User: The target is a Rieske domain-containing protein from cyprinoid fish. Its site is a patch of strands and adjoining loops, and the binder is a nanobody.

Target: MDEKKPSRLYFIGKKEDLIQAKRMTVTLDGRDILIIYHQRTFHAMDLQCYHAGSSLETGDIEEINNKHCIVCPKHKYKITLAEGEGIYKAKNPMEEDSTLRWYSKGIKQRVHEVTEVDEDIFVTLSNCPGWIESDYYQTETGRAELKKEQESKDGEADVNADEDF

Starting binder: EVQLVESGGGLVQPGGSLRLSCAASGFTFRLFYMSWVRQAPGKGLEWVATINPEGDETDYVDSVKGRFTISRDNAKKSLYLQMNSLRAEDTAVYYCAAISGDDTRAVSNIAYRGQGTLVTVSS

Computed backbone of the complex, before any changes:
Amino acid sequence: MDEKKPSRLYFIGKKEDLIQAKRMTVTLDGRDILIIYHQRTFHAMDLQCYHAGSSLETGDIEEINNKHCIVCPKHKYKITLAEGEGIYKAKNPMEEDSTLRWYSKGIKQRVHEVTEVDEDIFVTLSNCPGWIESDYYQTETGRAELKKEQESKDGEADVNADEDF
Amino acid sequence: EVQLVESGGGLVQPGGSLRLSCAASGFTFRLFYMSWVRQAPGKGLEWVATINPEGDETDYVDSVKGRFTISRDNAKKSLYLQMNSLRAEDTAVYYCAAISGDDTRAVSNIAYRGQGTLVTVSS
């Protein structure tokens, strides 16, 4: 008879330190995690955006339909903090009015649980079964793809550069 | 304020035994992976042993397996290291450590560390 082992609590830091930092990145069990403090709430999700693996660390937070979303800095994908839903604006081709509306692509970014005990903040990695698209950039293949893209861009000359010469 | 206070070190002959203790405060001890790490004279930190929050999973560096036993008492917020069959190469300052990262064998994932207690194994 198999019984699931309880998920590990990873200590992240003291509450006051994380509130001051507002954002923190950490690697837990080989996953890169972004921790966000916003409006008195802690959130945790995969660091690399599901779309193309860009870091979400510097993404702005916007309110859309009463949900807080982080915006990928590079491609401006909107991801709900609480659920990891991909949100986009489009016209409904079945409607006569061409009004832009917000739609959901479903869960695209894996979110993780934040637990506060007294002044200590912990994260539990999601044990939700099934593939979520942000998982790709936590694999060796996805990380290798990001490294190749980064090396390609670092090798390009820049007119205004303090680049290595 | 986080505190980890080690005690129980001293001078002991080869083959002897010592029991180290660590008193913890200022953090939620029962939820942390806890380790002992040591530093021999002129060397860097070496991981020795780790115990999970529940106290039912332990791990040891190969050189101390079968001789050292890590344990904890969550009600007393205390961590212990029973050291038997001590050898000269066990001479070091021993530190109680609370782990923040995923690699419980690494010394780089220490959130908190005490001031240490000296263990000297010599004739």

How should I read the results?

Model: Every structure and binding outcome here is computed rather than measured. Numbering runs sequentially along each chain, not by an antibody scheme. Each round mutates the current lead, the best binder so far, and is compared with it.

User: In CDR1, T28 rests against target V117 and hydrogen-bonds to target D120 through both backbone and side chain. Does the T28M variant gain or lose affinity?

Model: It is predicted to lose affinity, so T28 stays. No reliable pose emerges, but methionine lacks the hydroxyl that bonds to target D120, a plausible cost.

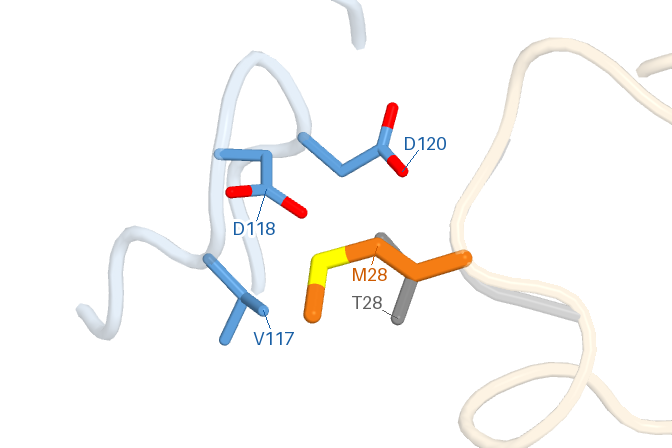
T28M overlaid on the earlier pose, with the old side chain gray, the new one orange, and target V117, D118 and D120 blue. These views use one predicted model apiece and draw its polar contacts as dashes; only those that persist from model to model count as bonds in the text.

User: In CDR3, D102 touches target Y10, L28 and D29 and hydrogen-bonds to target R8 and D29. Is D102S expected to increase affinity?

Model: Yes, an increase is expected, and this becomes the current lead. Serine keeps the same contacts, so the benefit may come from removing a negative charge beside target D29.

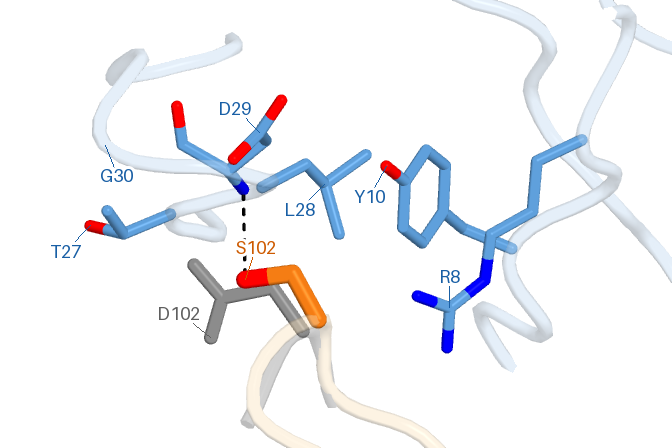
D102S among target R8, Y10, L28 and D29.

User: CDR1's L31 lies against target L9, V117 and F122. Does L31V improve binding, or is it a liability?

Model: It's a severe predicted liability, and leucine stays. The complex has no dependable pose; the shorter valine may fail to reach this hydrophobic patch.

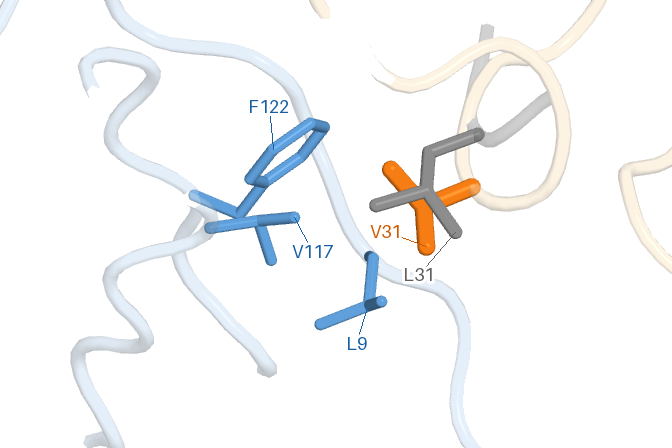
L31V beside target L9, V117 and F122.

User: In CDR3, I99 grazes target F11 and Y112 leans on it. Tell me whether I99E with Y112R gains or loses affinity.

Model: Predicted affinity falls sharply, and the pair is dropped. The binder cannot be placed with confidence. Two charges probably suit that aromatic ring poorly, though neither mutation can be blamed alone.

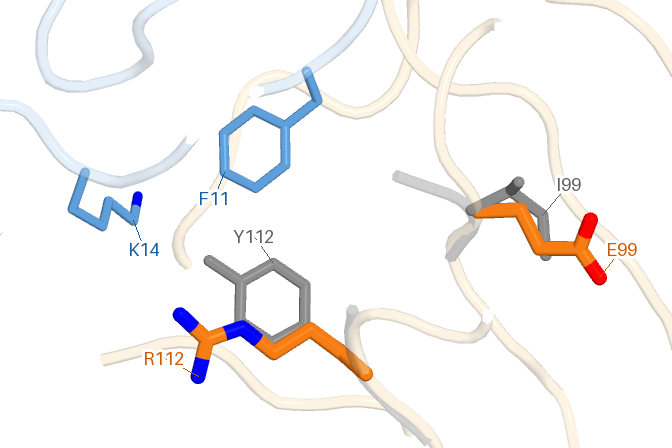
I99E and Y112R overlaid on the earlier pose, near target F11 and K14.

User: CDR1's F32 contacts target F11 and F122. Should F32I increase affinity?

Model: Yes, an increase is predicted, and I32 joins the current lead. It touches both rings, while binder G101 gains a backbone-to-backbone hydrogen bond with target F11. The smaller hydrophobic side chain may let the backbones approach.

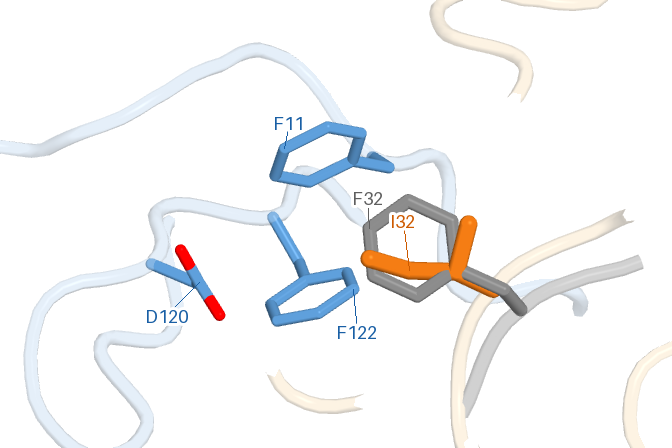
F32I beside target F11, D120 and F122.

User: G101 in CDR3 now hydrogen-bonds through its backbone to target R8 and F11. Does G101T help binding or hurt it?

Model: It hurts modelled binding badly, so glycine stays. Threonine trades those bonds for one to the backbone of target T27 and contact with target L28, and its neighbours lose contacts too. A side chain here probably distorts the loop.

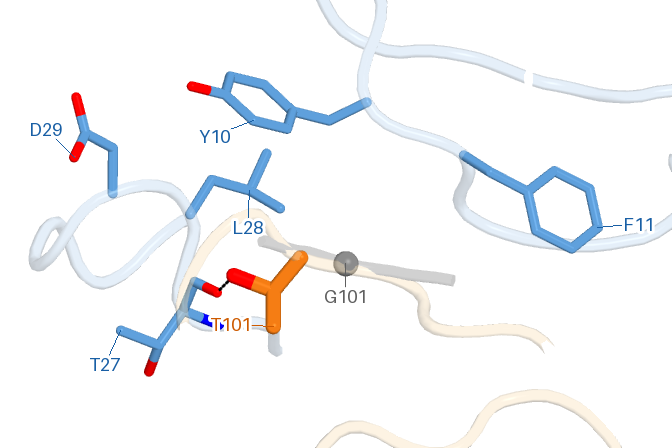
G101T among target Y10, F11, T27 and L28.

User: The backbone of CDR1's G26 bonds to target K14, and CDR3's S100 sits against target F11. Does G26A with S100A gain or lose affinity?

Model: It gains predicted affinity, and both mutations carry forward. A26 keeps its bond, while A100 only brushes target F11, I12 and V26. Binder F27 now meets target F11 and K14, and T28 bonds to the backbone of target V117, although S102 loses contacts. CDR1 may be seated better, but the mutations' shares cannot be separated.

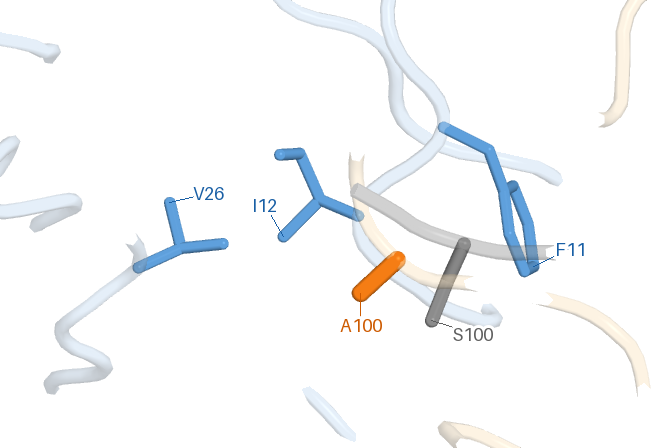
S100A near target F11, I12 and V26.

User: L31 now touches target V117 and F122, and CDR2's E54 forms a salt bridge with target R8. Is L31Y with E54A expected to raise affinity?

Model: No; a large decrease is expected, and neither is kept. Y31 touches target L9 and F122 but leaves V117. A54 makes no stable contact, and binder P53 loses target R8. Altered packing, the missing salt bridge or both could be responsible.

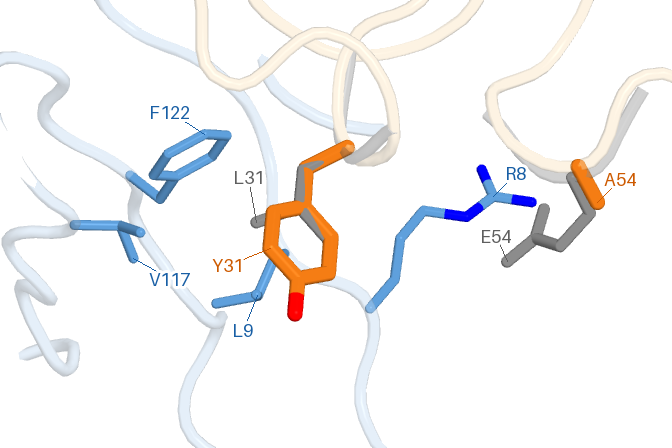
L31Y and E54A with target R8, L9, V117 and F122.

User: T28 now hydrogen-bonds to target V117 and D120 and touches target F122. Is T28Y an improvement or a liability?

Model: It's a predicted liability, so threonine remains. Tyrosine reaches target F11 and still bonds to target D120, but the pose shifts, and A26 and F27 lose target K14. As with methionine, the side chain may be too large.

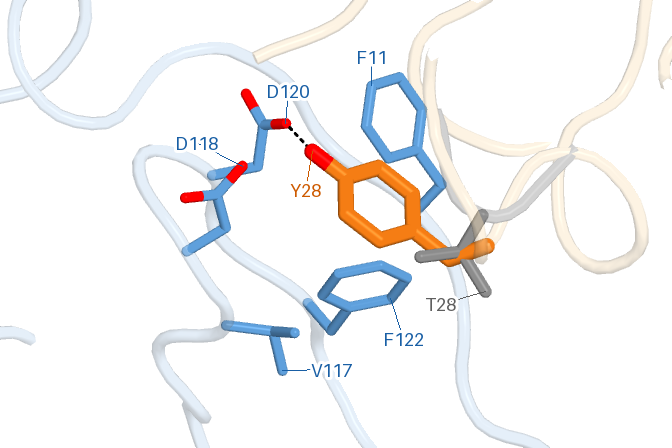
T28Y near target F11, V117, D120 and F122, with the old binder overlaid on the new pose.

User: E54 pairs with target R8. Tell me whether E54Y gains or loses affinity.

Model: It loses computed affinity and is set aside. Tyrosine finds no lasting contact, and P53 leaves target R8. Despite added CDR3 contacts, the lost charge pairing seems to matter, consistent with the variant containing E54A.

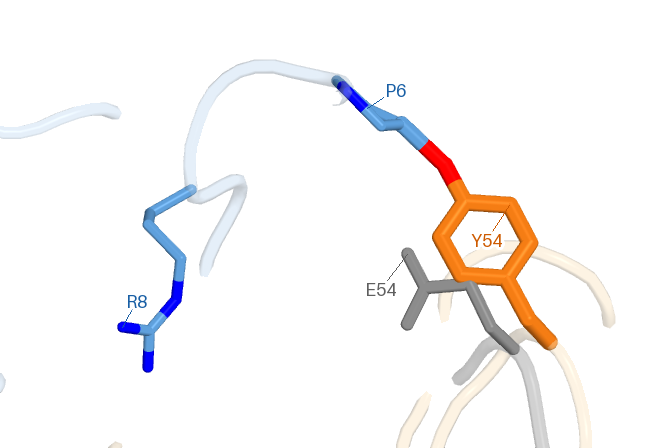
E54Y near target P6 and R8.

User: Would L31I, replacing the leucine against target V117 and F122, be expected to increase affinity?

Model: No; a steep decrease is expected, and L31 stays. Isoleucine retains only target F122, while F27 and T28 lose contacts. Branching close to the backbone, as in valine, may fit poorly here.

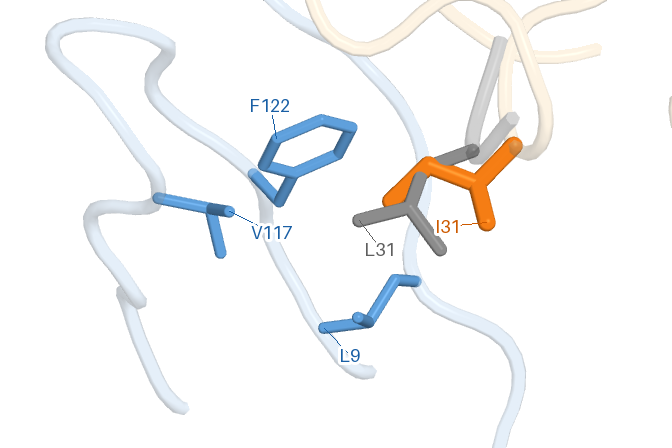
L31I beside target L9, V117 and F122.

User: CDR1's Y33 lies against target R8 and hydrogen-bonds to it. Does Y33E improve binding or impair it?

Model: It impairs predicted binding and is dropped. Glutamate makes no persistent contact, and P53 and E54 both lose target R8. The tyrosine may hold that arginine in place in a way an opposite charge alone cannot.

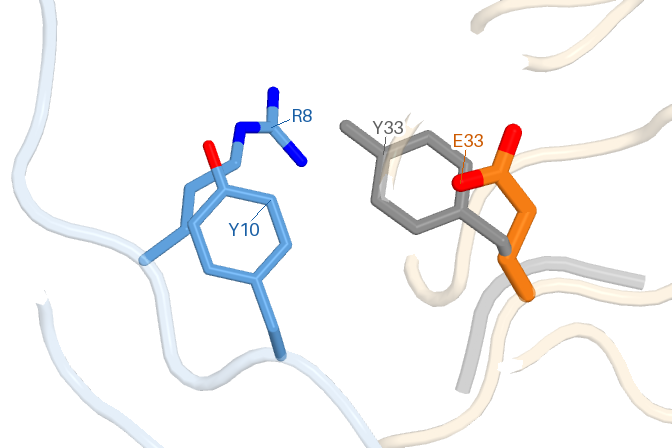
Y33E near target R8 and Y10.

User: CDR2's N52 just brushes target R8. Does N52M gain or lose affinity?

Model: It loses modelled affinity, so asparagine stays. Methionine touches target R8 just as lightly, and P53 loses its contact there. The contacts explain little beyond that.

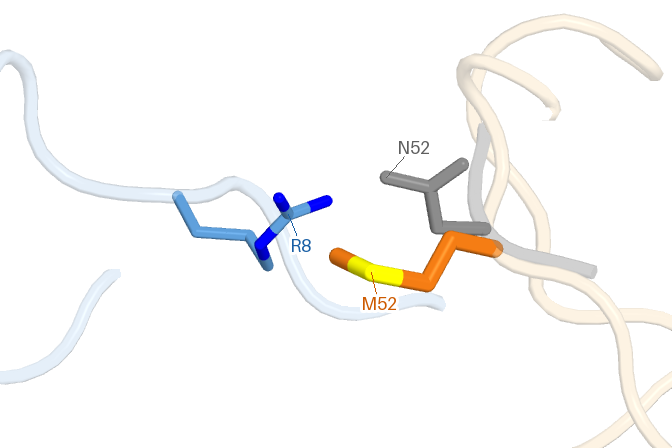
N52M beside target R8.

User: A100 skims target F11, I12 and V26. Y112 touches target F11, G13, K14 and D17, hydrogen-bonding to the last two. Should A100W with Y112L increase affinity?

Model: No; a large decrease is expected, and both are discarded. There is no trustworthy pose. Tryptophan may crowd the site, and leucine lacks tyrosine's hydroxyl, but neither effect is isolated.

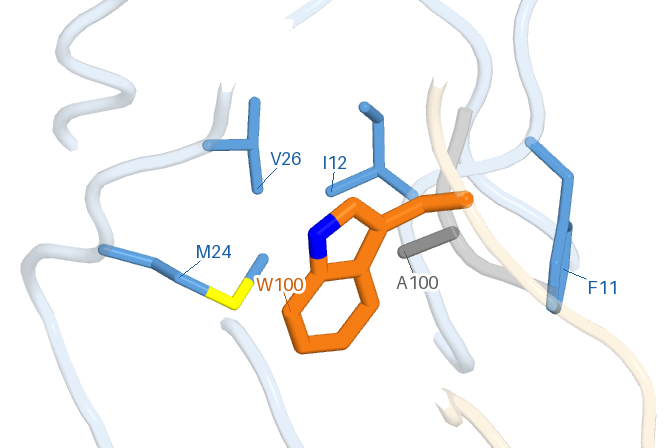
A100W near target F11, I12, M24 and V26.

User: G101's backbone bonds to that of target F11. Does G101N improve binding, or is it a liability?

Model: It's a major predicted liability, and glycine remains. Asparagine keeps the bond and adds contact with target Y10, yet F27 and T28 lose contacts. Together with G101T, this suggests the loop needs glycine's small size or flexibility.

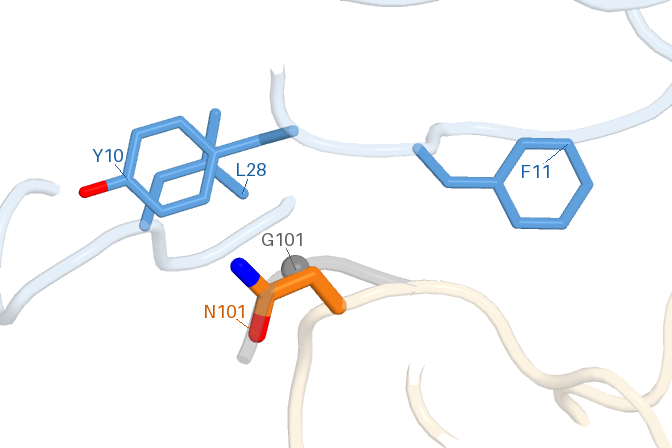
G101N among target Y10, F11 and L28.

User: CDR3's A111 lightly contacts target F11 and I12. Does A111G gain or lose affinity?

Model: It is predicted to lose affinity and isn't kept. Glycine grazes only target F11. A100 and S102 gain contacts, but A26 and F27 lose theirs, so the methyl group may help steady the binder's seating.

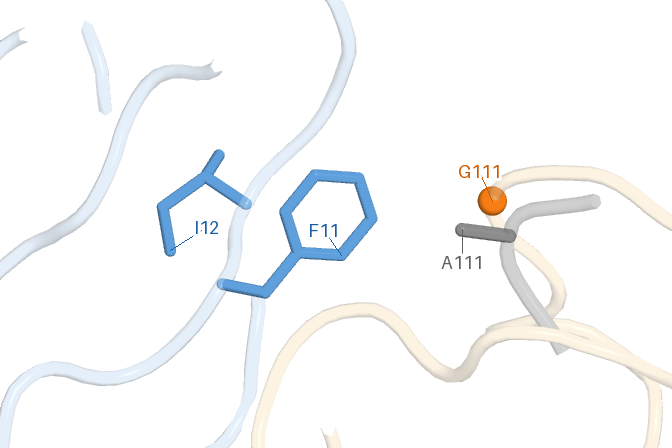
A111G near target F11 and I12.

User: Is L31F, at the leucine touching target V117 and F122, expected to increase affinity?

Model: No; a large decrease is expected, so leucine stays. Phenylalanine meets target L9 and F122 but loses V117, and A26 and F27 lose their contacts. The patch seems to select leucine's shape, beyond simple hydrophobicity.

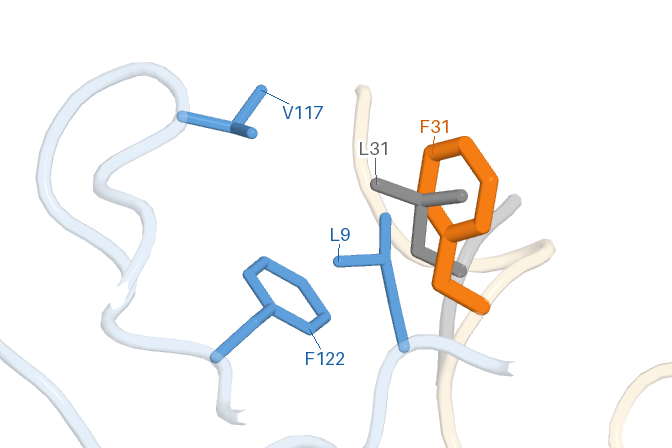
L31F beside target L9, V117 and F122.

User: Which design is best overall?

Model: The one carrying G26A, F32I, S100A and D102S. It is predicted to bind far better than the start, with a confidently modelled interface.

Final binder: EVQLVESGGGLVQPGGSLRLSCAASAFTFRLIYMSWVRQAPGKGLEWVATINPEGDETDYVDSVKGRFTISRDNAKKSLYLQMNSLRAEDTAVYYCAAIAGSDTRAVSNIAYRGQGTLVTVSS

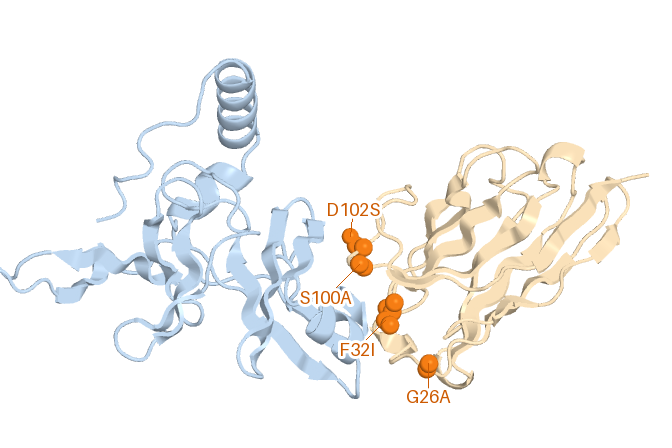
The final complex, with the target pale blue, the binder pale orange and the mutated side chains as orange spheres.

User: What does this target want from a binder?

Model: The predictions favor a closely fitted CDR1 over target F11, V117 and F122: aromatic F27, small hydrogen-bonding T28 beside target D120, leucine at 31 and isoleucine at 32. Around target R8, they favor Y33's ring and hydroxyl, P53 and acidic E54, with N52 retained.

In CDR3, they favor glycine at 101 against the backbone of target F11, neutral serine at 102 near target D29, alanine at 111, and Y112 reaching target K14 and D17, though that tyrosine is only ever mutated alongside another residue. Alanines at 26 and 100 are supported as a pair.

They argue against bulk at 28, reshaping the leucine at 31, adding a side chain at 101, disturbing the group around target R8, and probably placing charges against target F11.